# Reading a nanobody's interface with an amino acid kinase

The surface this nanobody covered had two parts: a helix lined with acidic side chains, an arginine and leucines, and neighbouring loops bearing a tryptophan and more charged residues. It belongs to a putative amino acid kinase from Methanocella, shown here as what may be a single domain. Every structure and effect on binding below came from a prediction model, so each is a plausible guess rather than a measurement.

Target sequence: MVMLFVLKLGGSLFGHAPDILRRVADSGSDVLVVPGGGPFADLIREIDLERGLSANAAHWMAVLAMDQYAYYLHDKTGIELTPLLVRKKGVRIILPYEVLRRQDELPHSWDVTSDTIAAWMAYKTASDFIKATDVDGVMLEGQLQETVDASTLKGRETCVDRAMPGFLVEHGMDALIINGTVEGRLEDALKGKTVKGTKIRGK

Starting nanobody: EVQLVESGGGQVETGGSLRLSCQASGSSISGYIFAWFRQRPGKEREFVATITPEILSTTYGSSVKGRFTISRDNAKSTVYLQMNSLKPEDTAVYYCYAWLNGFRSWGQGTQVTVSS

Residues are numbered sequentially along each chain, without an antibody scheme. Substitutions were always in the nanobody, and the kinase's residues are marked "target". Each trial was compared with the parent sequence, the best design up to that point.

## CDR2 and the acidic helix

The first trial was S57G+F103L. S57 in CDR2 had hydrogen-bonded to target E46, while F103 in CDR3 lay against target G155, R156, E157 and R162. The modelled interface deteriorated sharply, and the nanobody could no longer be placed reliably. Losing the hydroxyl, the aromatic ring or both may have been responsible.

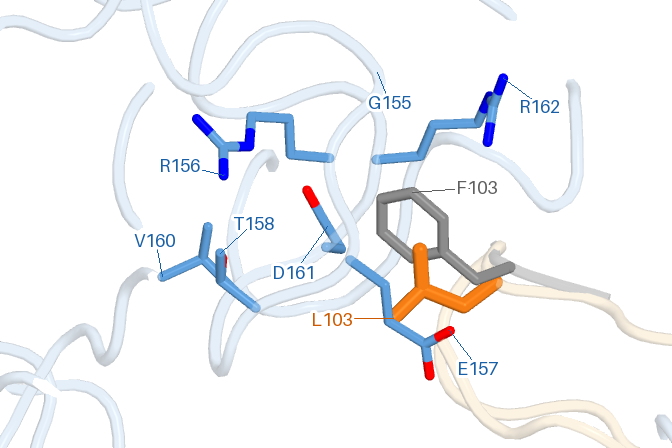
F103L laid onto the parent's pose near target G155, R156, E157 and R162, with the old side chain gray, the new one orange and target residues blue. The close-ups each come from a single predicted structure, whose polar contacts are dashed; the discussion ignores those that don't recur across predictions.

In T59H+R104Q, T59 had hydrogen-bonded to target E46 and touched target E50, and R104 had sat close to the like-charged target R45. The modelled interface improved, and the pair entered the parent sequence. H59 kept the bond to target E46, while Q104 only grazed target R45. Relief of charge repulsion is a likely reason, though neither substitution was tried alone.

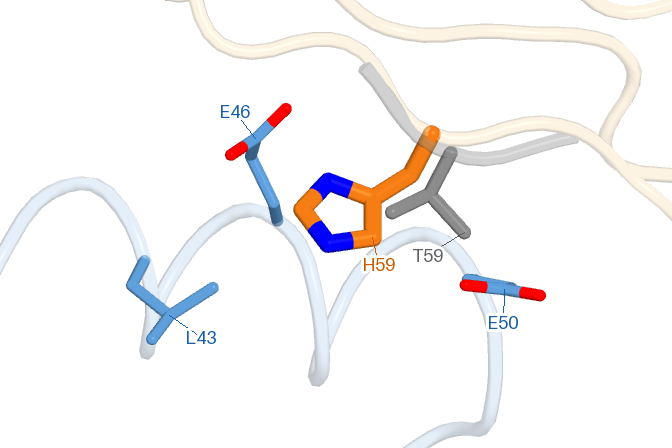
T59H beside target L43, E46 and E50.

T52R+F103Q replaced a threonine resting on target D42 and E46, along with the CDR3 phenylalanine. The modelled interface deteriorated. R52 formed a salt bridge with target E46, but Q103 lost touch with target G155 and R156. H59 switched to target E50, and N101 lost its backbone hydrogen bond to target R162. These losses may have outweighed the new charge pair.

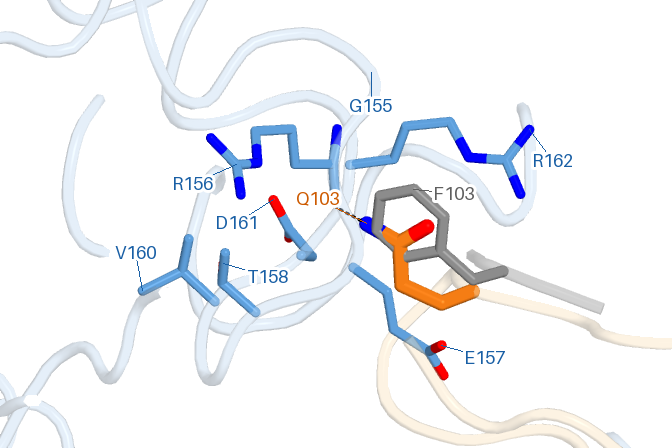
F103Q near target G155, R156, E157 and R162.

P53A altered a residue that just brushed target D42. Here the modelled interface deteriorated as well. Alanine made the same faint contact, while H59 lost its bond to target E46. The local contacts explain little, but proline's rigidity may have helped shape CDR2.

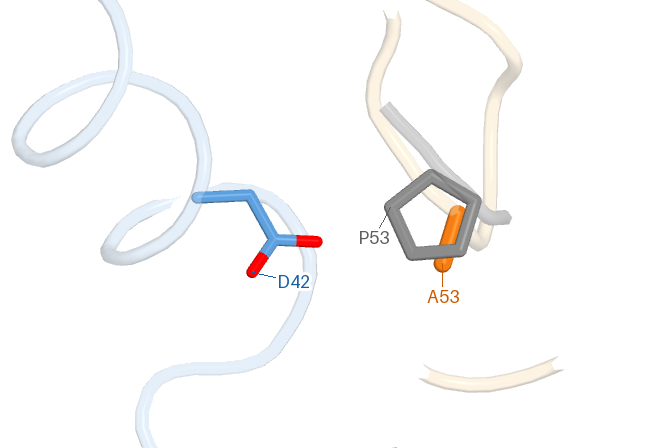
P53A next to target D42.

## Aromatic side chains at the interface

Y32S+Y97E exchanged two tyrosines. Y32 in CDR1 had hydrogen-bonded to target E157, and Y97 in CDR3 had bonded to target R45 while leaning on target L49. The modelled interface deteriorated severely, leaving no trustworthy placement. Tyrosine supplies both a broad ring and a hydroxyl, a combination that neither replacement could offer.

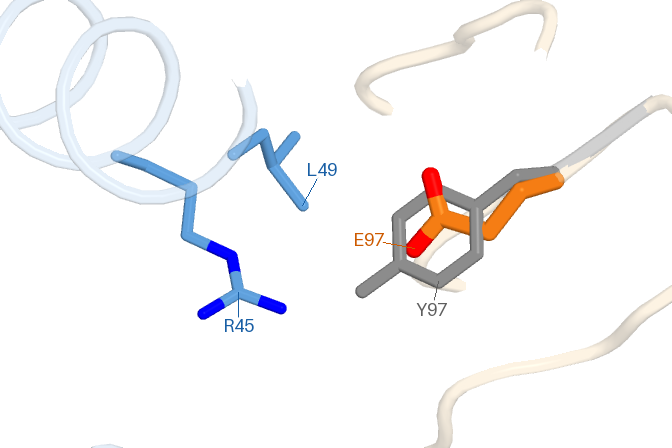
Y97E laid onto the parent's pose beside target R45 and L49.

F103Y added a hydroxyl to the ring lying along target G155 to E157 and R162. The modelled interface held about level, and the parent sequence stayed. However, the nanobody took a different pose, with Y103 hydrogen-bonding to target D111 and touching target R162. The tie therefore did not show that tyrosine fits the original site.

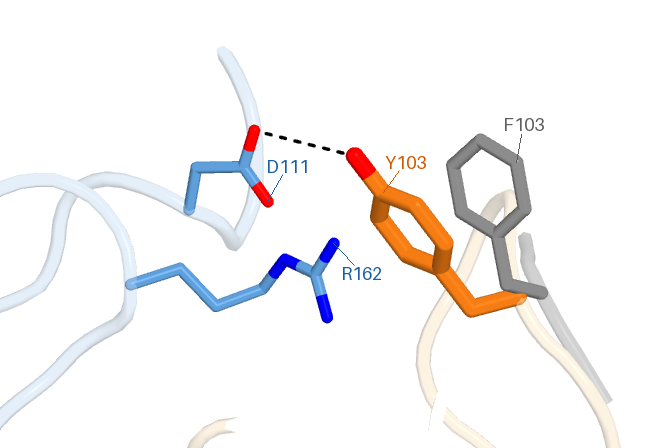
F103Y near target D111 and R162, with the parent laid onto the new pose.

Next came S57Y+N101M. By now S57 only skimmed target E46, whereas N101 touched target V160 and D161 and shared a backbone hydrogen bond with target R162. A steep deterioration of the modelled interface followed, with no dependable pose. Either larger side chain might have fitted poorly.

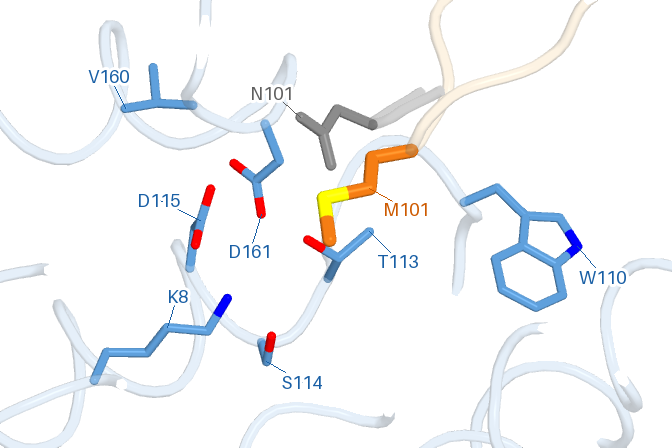
N101M laid onto the parent's pose near target W110, V160 and D161.

S57Y+Y97E again replaced the serine near target E46 and the tyrosine on target R45 and L49. The modelled interface deteriorated greatly, and the pose was again uncertain. Although glutamate could in principle pair with target R45, it would put a charge beside the nonpolar target L49. Neither substitution was ever tried alone, so the cause stayed open.

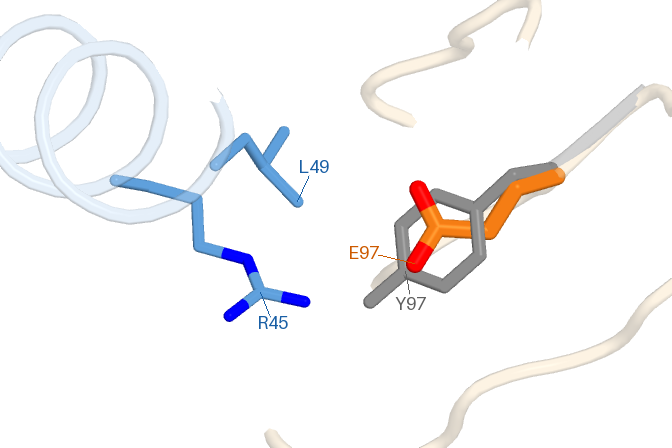
Y97E beside target R45 and L49.

## Around target R45 and E157

In I33L+L100R, I33 of CDR1 had rested on target D42 and R45, while L100 of CDR3 had no consistent partner. The modelled interface improved, and both were carried forward. R100 made a salt bridge with target E157, L33 kept only the contact with target R45, and H59 moved its hydrogen bond from target E46 to E50. Giving an idle position a complementary charge probably helped, though L33 may have contributed.

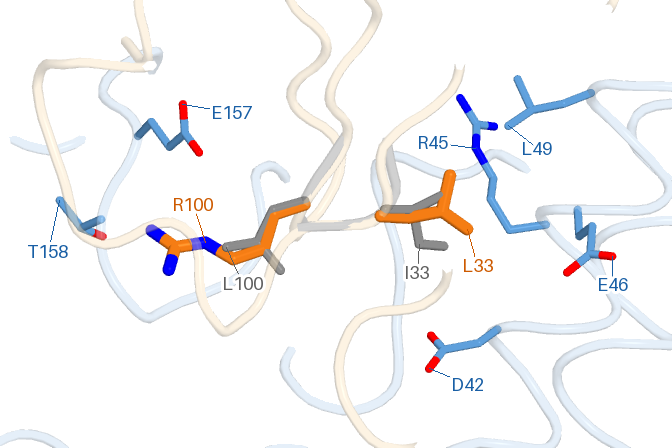
I33L and L100R with target D42, R45 and E157.

Y97W+W99F swapped the rings around target R45. Y97 had bonded to that arginine and touched target L49, while W99 lay against target R45 and W110. The modelled interface deteriorated markedly. Both new rings touched the same partners, and N101 gained a bond to the backbone of target T158, but position 97 lost its hydrogen bond. Aromatic character alone was apparently insufficient; ring shape or the hydroxyl seemed to matter.

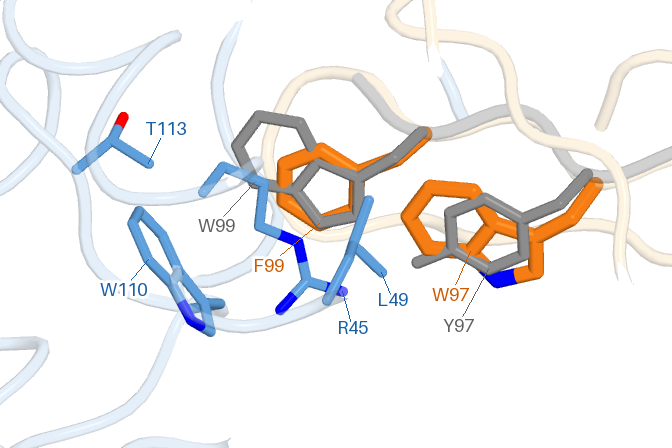
Y97W and W99F beside target R45, L49 and W110.

F103G removed the side chain spanning target G155, R156, E157 and R162. On its own, this made the modelled interface deteriorate heavily. Glycine scarcely reached the loop, and both Y32 and R100 let go of target E157. New contacts, including a salt bridge from R100 to target D134, did not compensate. The ring likely helped position its neighbours as well as covering the loop.

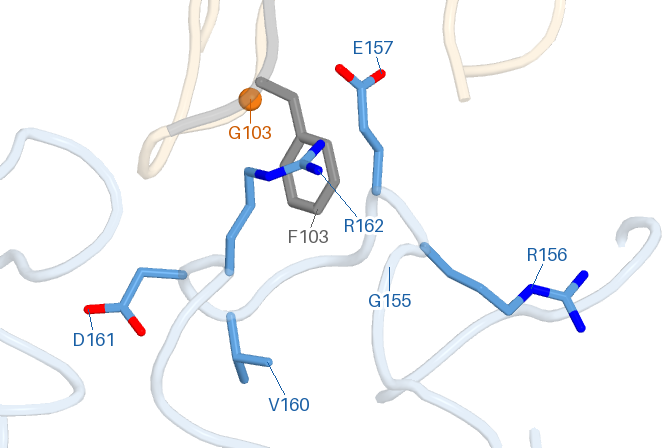
F103G near target G155, R156, E157 and R162.

W99E+R100K changed the tryptophan on target R45 and W110 and the arginine paired with target E157. The modelled interface deteriorated by a wide margin. E99 formed a salt bridge with target R45 but lost target W110, and K100 hardly reached target E157. Matching charges seemingly could not replace tryptophan's broad surface, arginine's reach, or both.

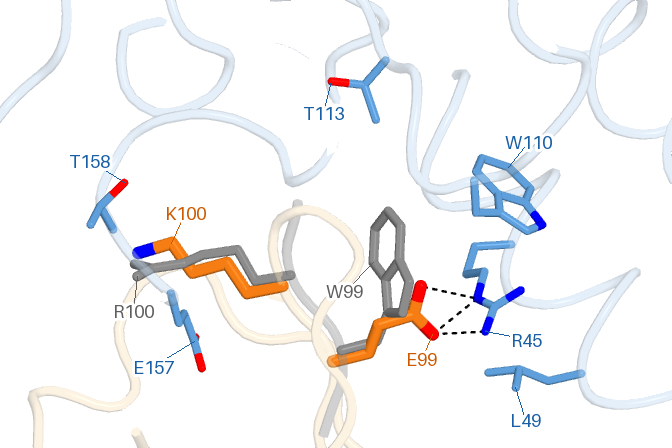
W99E and R100K near target R45, W110 and E157.

## The CDR3 tip and the helix face

G102R placed a long, charged side chain where glycine had lightly touched target W110, D111 and R162. The modelled interface deteriorated drastically, and no credible pose emerged. The CDR3 turn may have needed glycine's small size or backbone freedom.

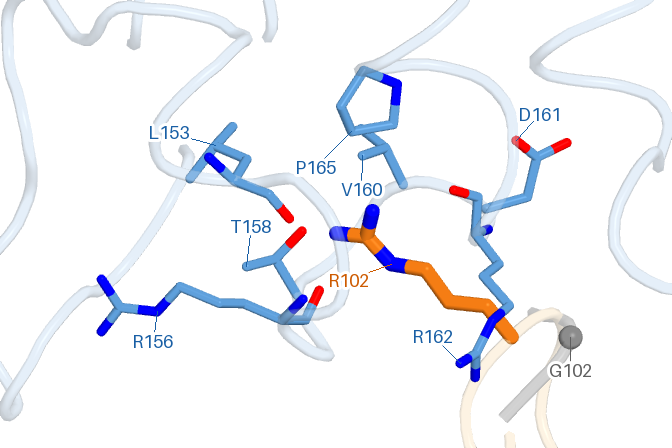
G102R laid onto the parent's pose near target R156, D161 and R162.

Y32L+Y97N replaced the tyrosines bonded to target E157 and R45, respectively. The modelled interface deteriorated. L32 made only slight contact with target E157, and N97 found no lasting partner. Small gains by L33 and N101 did not offset this, again suggesting that at least one tyrosine was important.

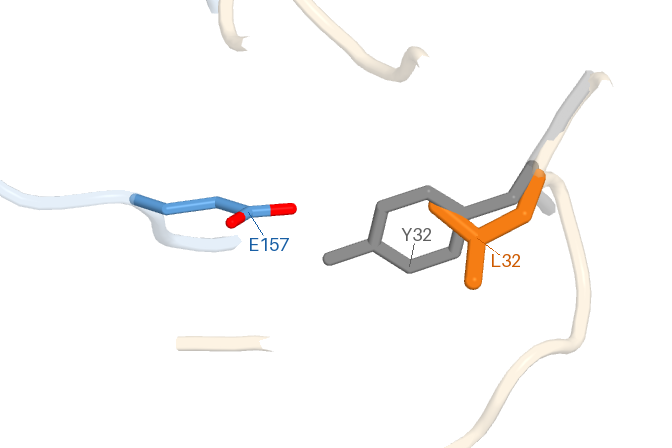
Y32L beside target E157.

S57R changed a serine that by then had no regular contact with the target. With this substitution the modelled interface improved, and R57 joined the parent sequence. It formed a salt bridge with target E46. Q104 also gained a hydrogen bond to target R45, while H59 lay less closely against target E50. Arginine probably brought the length and positive charge to engage this acidic patch, which the earlier glycine and tyrosine could not combine.

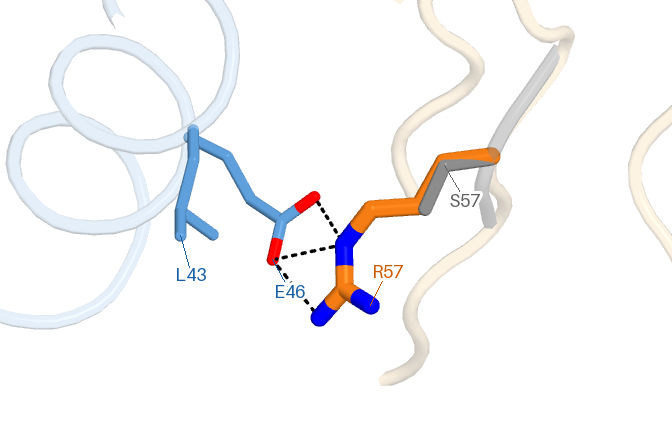
S57R beside target L43 and E46.

G102Y put a ring on the glycine that grazed target W110, D111 and R162. The modelled interface deteriorated substantially. Y102 pressed against those same residues, but R100 lost its salt bridge, Y32 loosened from target E157, and framework F47 left target L49. As with arginine, bulk here apparently disturbed the wider fit.

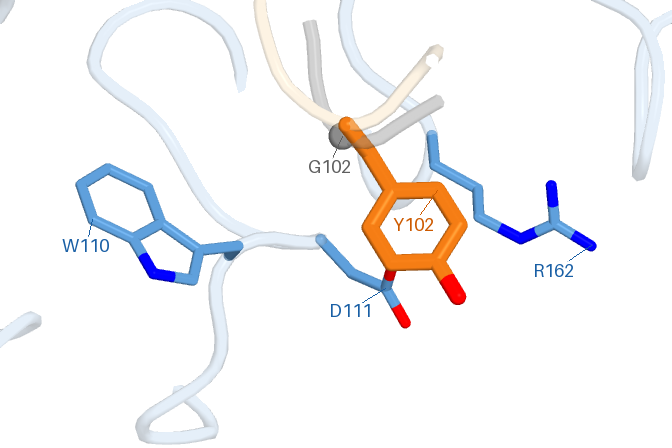
G102Y against target W110, D111 and R162.

## What this target wants

The best design carried I33L+S57R+T59H+L100R+R104Q. Its modelled interface was confidently predicted and greatly improved over the start.

Final nanobody: EVQLVESGGGQVETGGSLRLSCQASGSSISGYLFAWFRQRPGKEREFVATITPEILRTHYGSSVKGRFTISRDNAKSTVYLQMNSLKPEDTAVYYCYAWRNGFQSWGQGTQVTVSS

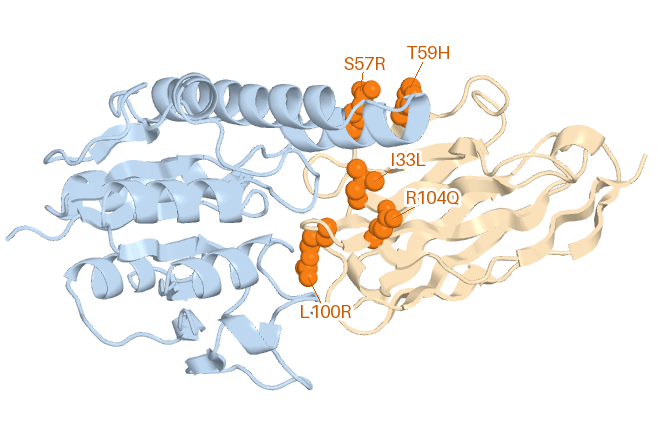
The final complex, with the target pale blue, the nanobody pale orange and side chains that differ from the start as orange spheres.

The predictions favor an aromatic core: F103 along the target loop from G155 to R162, W99 against target R45 and W110, and tyrosines at 32 and 97 bonding to target E157 and R45. Around it, they favor arginines at 57 and 100 to pair with target E46 and E157, histidine at 59 between target E46 and E50, and neutral glutamine at 104 and leucine at 33 beside target R45. The evidence is most direct for R57, G102, F103 and P53, since the others changed only in pairs.

The predictions also favor keeping proline at 53, glycine at 102 and the backbone bond from N101 to target R162. They argue against bulk at 102, shrinking the aromatic side chains, and probably a positive charge at 104. New salt bridges accompanied improvement when they came from idle positions, but not when established contacts were given up in the same trial.